# A Nanobody Interface with AlpA, Substitution by Substitution

Target, the putative DNA-binding transcriptional regulator AlpA from Actinomycetes: MSSTATHTDDDLMTVPDVLHVLRPLSKRTFYRWRETGKAPICIRLPNGELRIHRSDFKEWLDSHREQVAA

Starting nanobody (VHH): EVQLAESGGGLVEPGGSLRLSCAASGRTSSIYIMGWGRQAPGKQRELVATIFVDGIANYVDSVKGRFTISRDNAKNTVYLQMNSLKPEDTAVYYCNAKWFDSNLYVLESWGQGTQVTVSS

The target site combined a hydrophobic stretch from Val21 to Leu25, interrupted by Arg23, with a helix carrying Arg54, Lys58, Trp60, Leu61, Asp62 and His64, followed by Arg65 and Glu66 in a loop. Residues were numbered sequentially along each chain, without an antibody numbering scheme.

All structures were computed, and each effect came from comparing predicted interfaces rather than from measurement. Every substitution was in the nanobody, and each mutant was built from and compared with the working design, the best so far.

## 1. Positions 58 and 108

Changing asparagine 58 to glutamate and glutamate 108 to histidine was predicted to impair binding. In CDR2, Asn58 had rested on the target's Pro24 and Leu25, while Glu108 in CDR3 had formed a salt bridge with its Arg23. The mutant could not be placed reliably. Either a charge beside hydrophobic residues or removal of the bridging acid could have been responsible, and both substitutions were dropped.

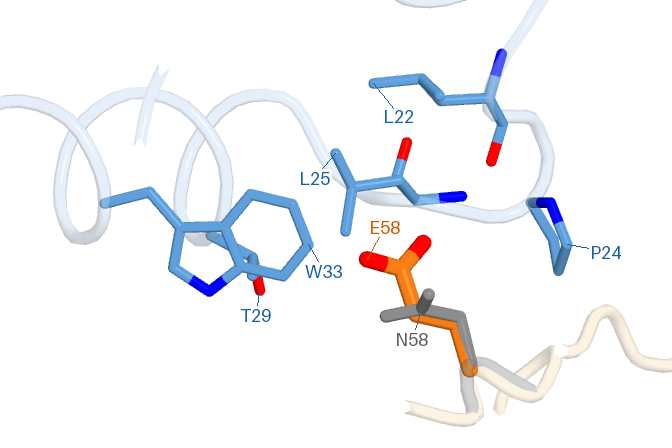
Asparagine 58 to glutamate, overlaid on the earlier pose near target Pro24 and Leu25, with the old side chain gray, the new one orange and target residues blue. In every panel, a dashed line is a polar contact in that particular model; the text follows the consensus of the predictions, so the two can differ.

## 2. Position 108

With glutamate 108 to leucine, the modelled interface deteriorated. No dependable binding geometry emerged. Leucine cannot pair with the target's Arg23, so the salt bridge probably helped anchor the nanobody. Glu108 stayed.

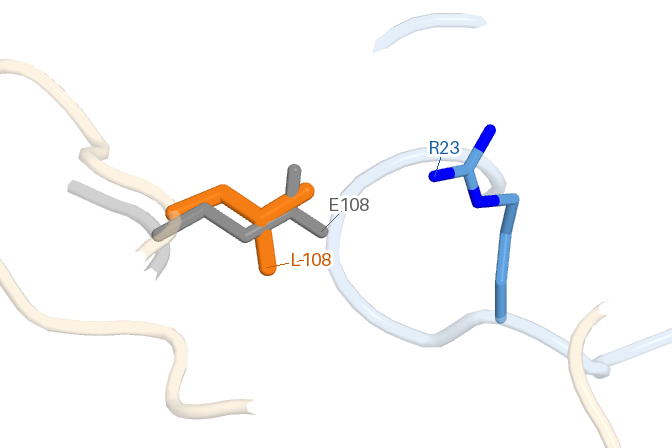
Glutamate 108 to leucine, with target Arg23.

## 3. Position 29

Serine 29 to lysine left predicted binding essentially unchanged, and was not adopted. Both CDR1 residues hydrogen-bonded to the target's Arg65 through their backbone, which may explain why the side chain mattered little.

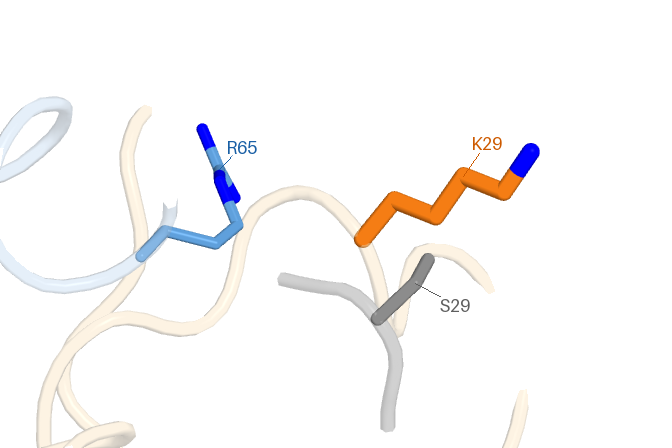
Serine 29 to lysine, with target Arg65.

## 4. Position 100

Phenylalanine 100 to leucine made no appreciable predicted difference. The CDR3 ring had touched the target's Lys58 and Leu61, whereas leucine reached only Lys58. The nanobody's Phe52 also lost Leu61. A smaller hydrophobic residue seemed tolerable, but Phe100 remained.

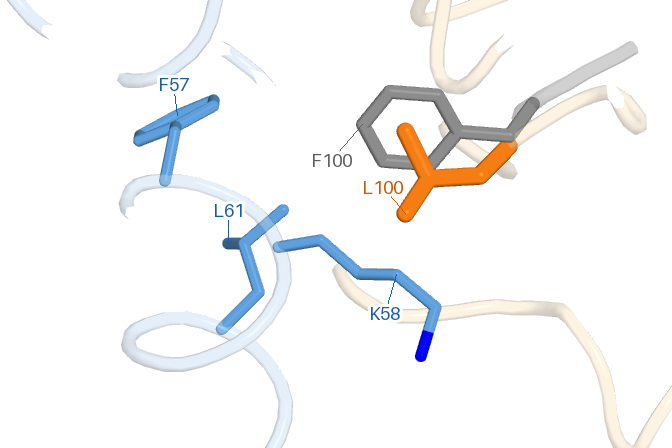
Phenylalanine 100 to leucine, with target Phe57, Lys58 and Leu61.

## 5. Positions 32 and 100

Tyrosine 32 to glutamate, together with phenylalanine 100 to tryptophan, gave a predicted loss. Tyr32 in CDR1 had hydrogen-bonded to the target's Lys58 and Asp62 and lain against Leu61 and Arg65. The mutant's placement was uncertain. An acid near Asp62 might have been repelled, or tryptophan might have crowded the helix. Neither was kept.

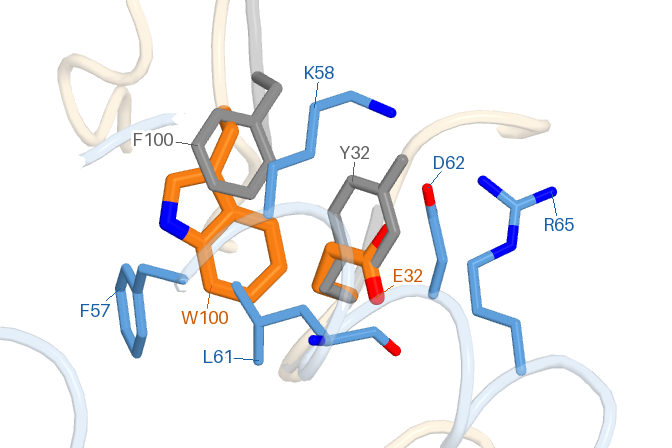
Tyrosine 32 to glutamate and phenylalanine 100 to tryptophan, overlaid on the earlier pose with target Lys58, Leu61, Asp62 and Arg65.

## 6. Positions 104 and 108

The mutant combining leucine 104 to lysine with glutamate 108 to leucine was predicted to bind worse, and was discarded. Leu104 in CDR3 had lain against the target's Arg54, Ser55 and Lys58, an unpromising setting for another positive charge. However, Leu108 alone had already left the docking uncertain, as it was here, so lysine's contribution remained unknown.

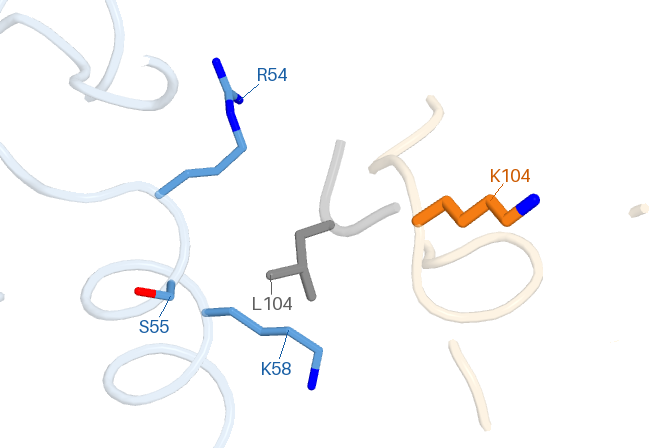
Leucine 104 to lysine, overlaid on the earlier pose with target Arg54, Ser55 and Lys58.

## 7. Position 54

The modelled interface improved with aspartate 54 to serine. This CDR2 aspartate had hydrogen-bonded to the target's His64 and touched Gln67; serine merely rested against His64. Elsewhere, the nanobody's Tyr32 gained packing against target Lys58, and its Phe52 lost His64. These contacts did not explain the gain, although a small neutral residue may cost less to shield from water. This became the working design.

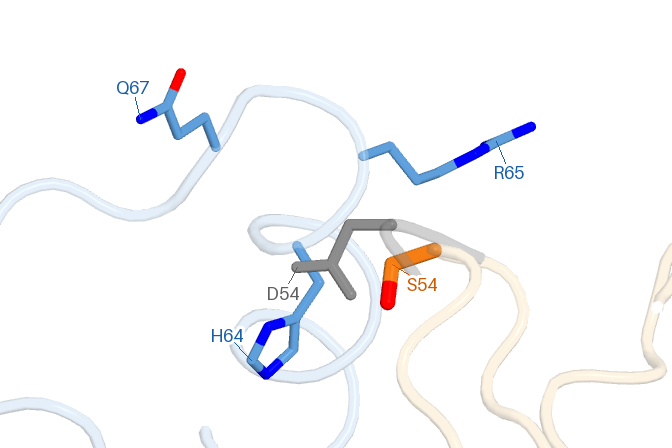
Aspartate 54 to serine, with target His64, Arg65 and Gln67.

## 8. Position 58

Asparagine 58 to arginine produced a large predicted loss and was rejected. Asparagine had touched the target's Pro24, but the mutant found no reliable orientation. A long, charged side chain probably suited this hydrophobic patch poorly.

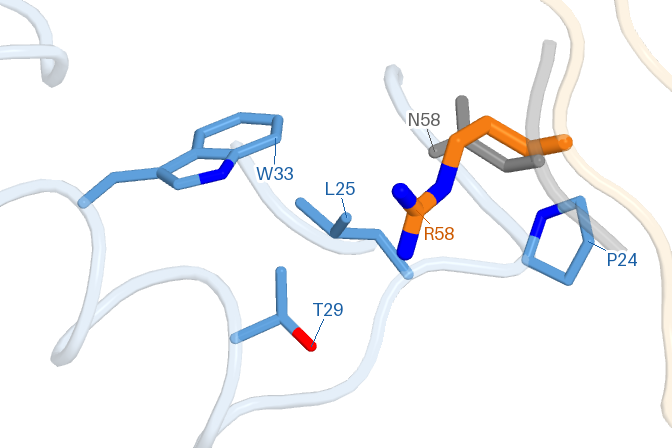
Asparagine 58 to arginine, with target Pro24, Leu25 and Trp33.

## 9. Positions 104 and 105

When leucine 104 to tyrosine was paired with tyrosine 105 to threonine, the modelled interface deteriorated sharply. Both CDR3 residues had contacted the target's Arg54, and Tyr105 had also hydrogen-bonded to the backbone of its Asp10. The mutant's position was unresolved. Added bulk at 104 and lost reach at 105 could not be separated, and both were abandoned.

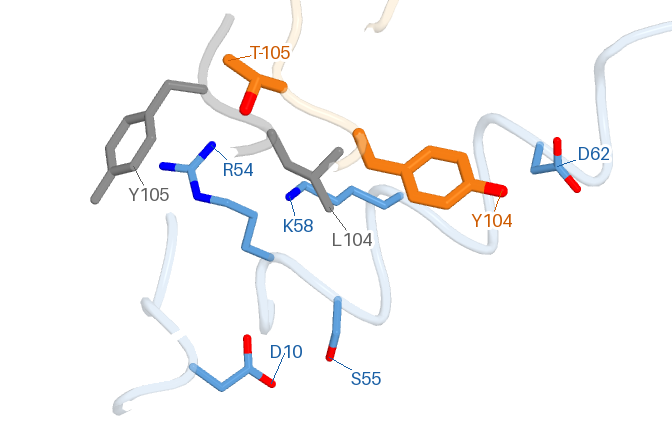
Leucine 104 to tyrosine and tyrosine 105 to threonine, with target Asp10, Arg54, Ser55 and Lys58.

## 10. Position 58

Asparagine 58 to tryptophan was predicted to improve binding. Where asparagine had touched only the target's Pro24, tryptophan covered Leu22, Pro24, Leu25 and Trp33 and hydrogen-bonded to the Leu22 backbone. An indole offers both a broad nonpolar face and an NH donor, apparently a good match for this patch. The nanobody's Ser54 also gained a backbone hydrogen bond with target His64. Trp58 joined the working design.

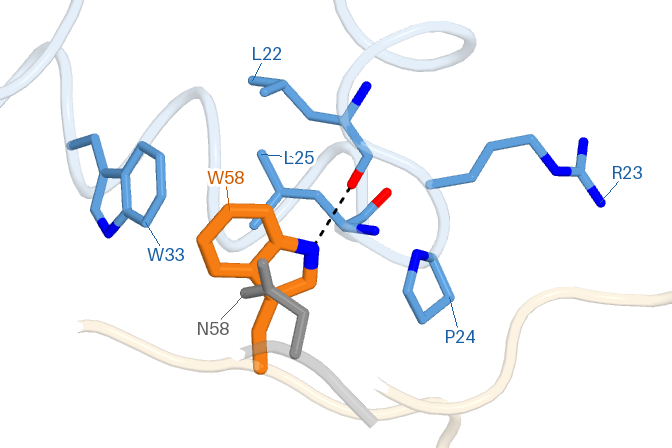
Asparagine 58 to tryptophan, with target Leu22, Pro24, Leu25 and Trp33.

## 11. Position 58

The mutant carrying tryptophan 58 to methionine was predicted to bind far worse. Methionine still touched the target's Pro24 and Leu25 but lost Leu22, Trp33 and the hydrogen bond. Hydrophobicity alone seemed insufficient without the ring's breadth and donor, so Trp58 was retained.

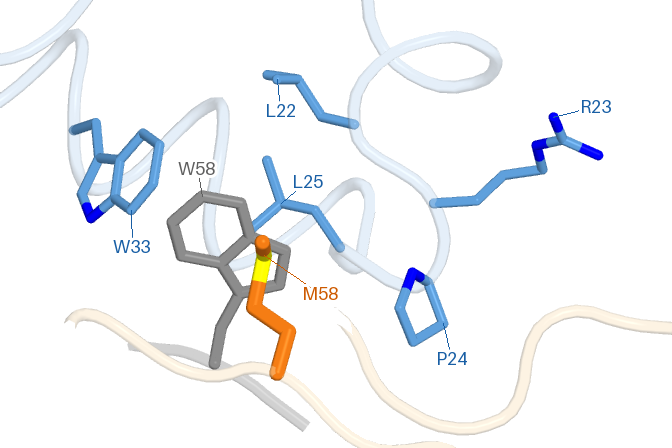
Tryptophan 58 to methionine, with target Leu22, Pro24, Leu25 and Trp33.

## 12. Positions 52 and 53

Phenylalanine 52 to leucine and valine 53 to glutamate, both in CDR2, together brought a predicted gain. Leucine kept the ring's contacts with the target's Trp60, Leu61 and His64, giving up Leu22. Valine had only leaned on target Arg65, whereas glutamate added a salt bridge to it and a hydrogen bond to the Glu66 backbone. The nanobody's Ile31 backbone and framework Asn73 gained hydrogen bonds to Arg65 and Glu66, respectively. Charge pairing was a plausible cause, but neither substitution was tested alone. Both entered the working design.

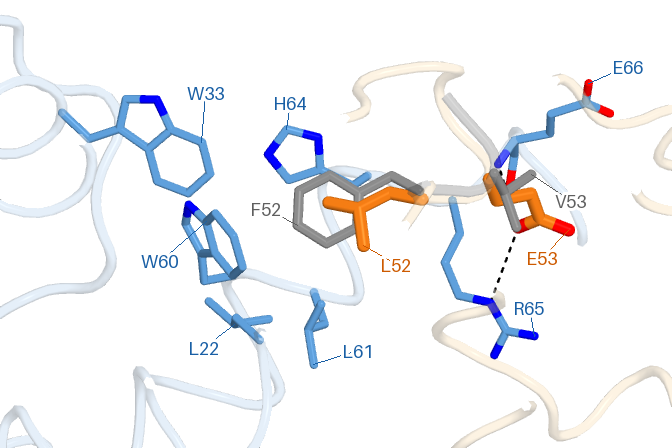
Phenylalanine 52 to leucine and valine 53 to glutamate, with target Trp60, Leu61, His64, Arg65 and Glu66.

## 13. Position 32

Tyrosine 32 to glycine was predicted to impair binding. Tyrosine had hydrogen-bonded to the target's Lys58, Asp62 and Arg65 while covering Leu61; glycine made no lasting contact. Hydrogen bonds from nanobody residues 31, 53 and 54 also disappeared, suggesting that the ring helped position both loops. Tyr32 stayed.

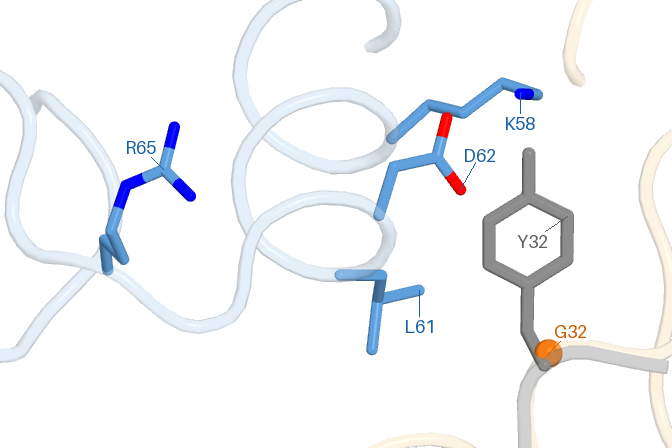
Tyrosine 32 to glycine, with target Lys58, Leu61, Asp62 and Arg65.

## 14. Positions 58 and 105

A large predicted loss followed tryptophan 58 to asparagine combined with tyrosine 105 to arginine. Asparagine retained only the target's Pro24 and Leu25. Arginine lost tyrosine's hydrogen bond to target Asp11 and only grazed Arg54, a like charge. The reversal at 58 probably contributed, given the earlier comparison, but arginine's share was unknown. Neither was adopted.

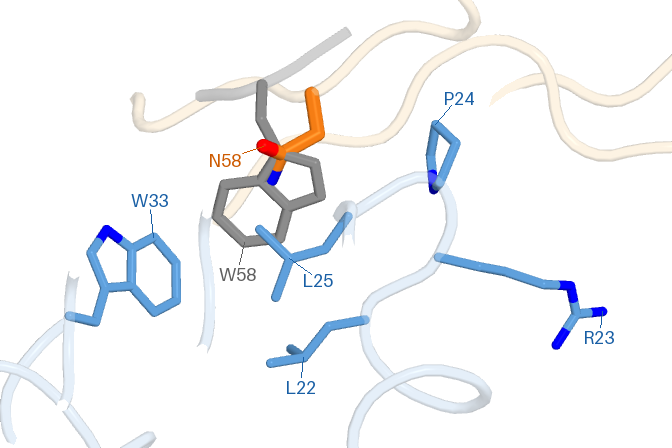
Tryptophan 58 to asparagine, with target Leu22, Pro24, Leu25 and Trp33.

## 15. Positions 31 and 98

With isoleucine 31 to glutamine and lysine 98 to isoleucine, the modelled interface deteriorated severely. Ile31 in CDR1 had bonded to the target's Arg65 through its backbone, and Lys98 in CDR3 had touched its Val21, close to the positive Arg23. Removing that like charge might have seemed helpful, yet no trustworthy complex emerged. The cause was unclear, and the pair was dropped.

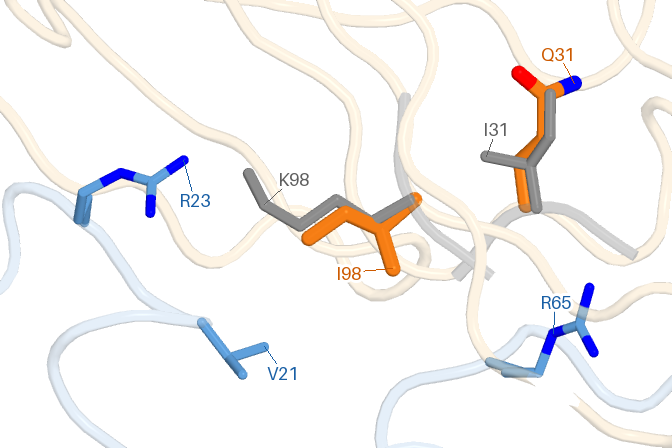
Isoleucine 31 to glutamine and lysine 98 to isoleucine, overlaid on the earlier pose with target Val21, Arg23 and Arg65.

## 16. Position 105

Tyrosine 105 to histidine was predicted to impair binding greatly. Tyrosine had lain against the target's Arg54 and hydrogen-bonded to its Asp11, while histidine held neither contact. The shorter ring probably lacked the reach, and Tyr105 was kept.

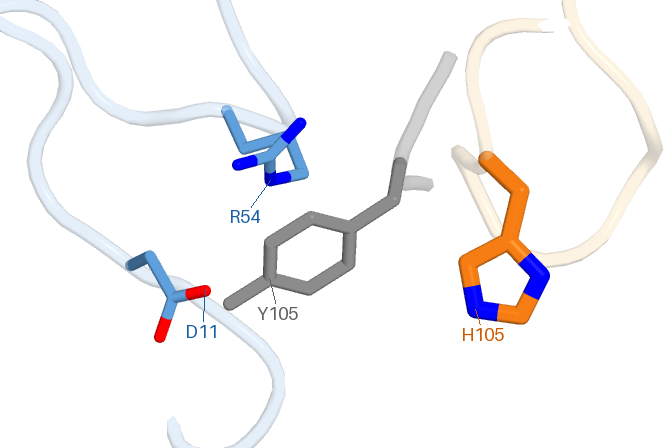
Tyrosine 105 to histidine, with target Asp11 and Arg54.

## 17. Position 31

For isoleucine 31 to glutamate, the predicted loss was large. The backbone hydrogen bond to the target's Arg65 vanished, as did hydrogen bonds from the nanobody's Glu53 and Ser54 to target Glu66 and His64. Since the original contact used only backbone, it did not explain the side-chain preference; isoleucine may have supported the loop's shape. Ile31 remained.

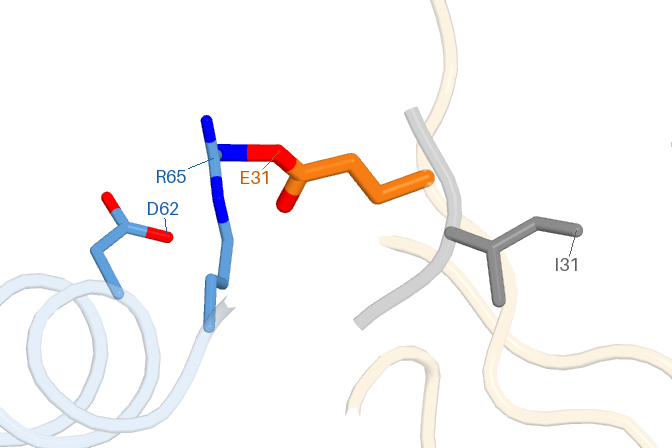
Isoleucine 31 to glutamate, with target Asp62 and Arg65.

## What the target asked of a binder

The best design was mutant 12, with Leu52, Glu53, Ser54 and Trp58, all in CDR2. Its interface was modelled with confidence, and it was predicted to bind far better than the starting nanobody.

Final sequence: EVQLAESGGGLVEPGGSLRLSCAASGRTSSIYIMGWGRQAPGKQRELVATILESGIAWYVDSVKGRFTISRDNAKNTVYLQMNSLKPEDTAVYYCNAKWFDSNLYVLESWGQGTQVTVSS

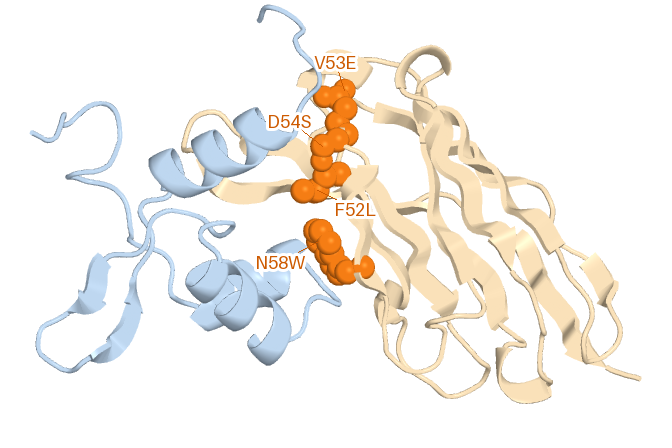
The final complex, with the target pale blue, the nanobody pale orange and side chains that differ from the start as orange spheres.

The predictions favored tryptophan at nanobody position 58, covering the target's Leu22, Pro24, Leu25 and Trp33. They favored tyrosines at 32 and 105, each combining packing with hydrogen bonding, against the target's helix and its Asp11 and Arg54, respectively. Glutamate suited 108, opposite target Arg23, and small, neutral serine suited 54, beside target His64. Leucine at 52 and glutamate at 53 were favored as a pair, facing the target's Trp60 to Glu66. Positions 29 and 100 each tolerated the one replacement tested alone.

The predictions argued against arginine or smaller side chains at 58, shortening either tyrosine, removing the acid at 108, and placing an acid at 31, even though that residue met the target only through its backbone.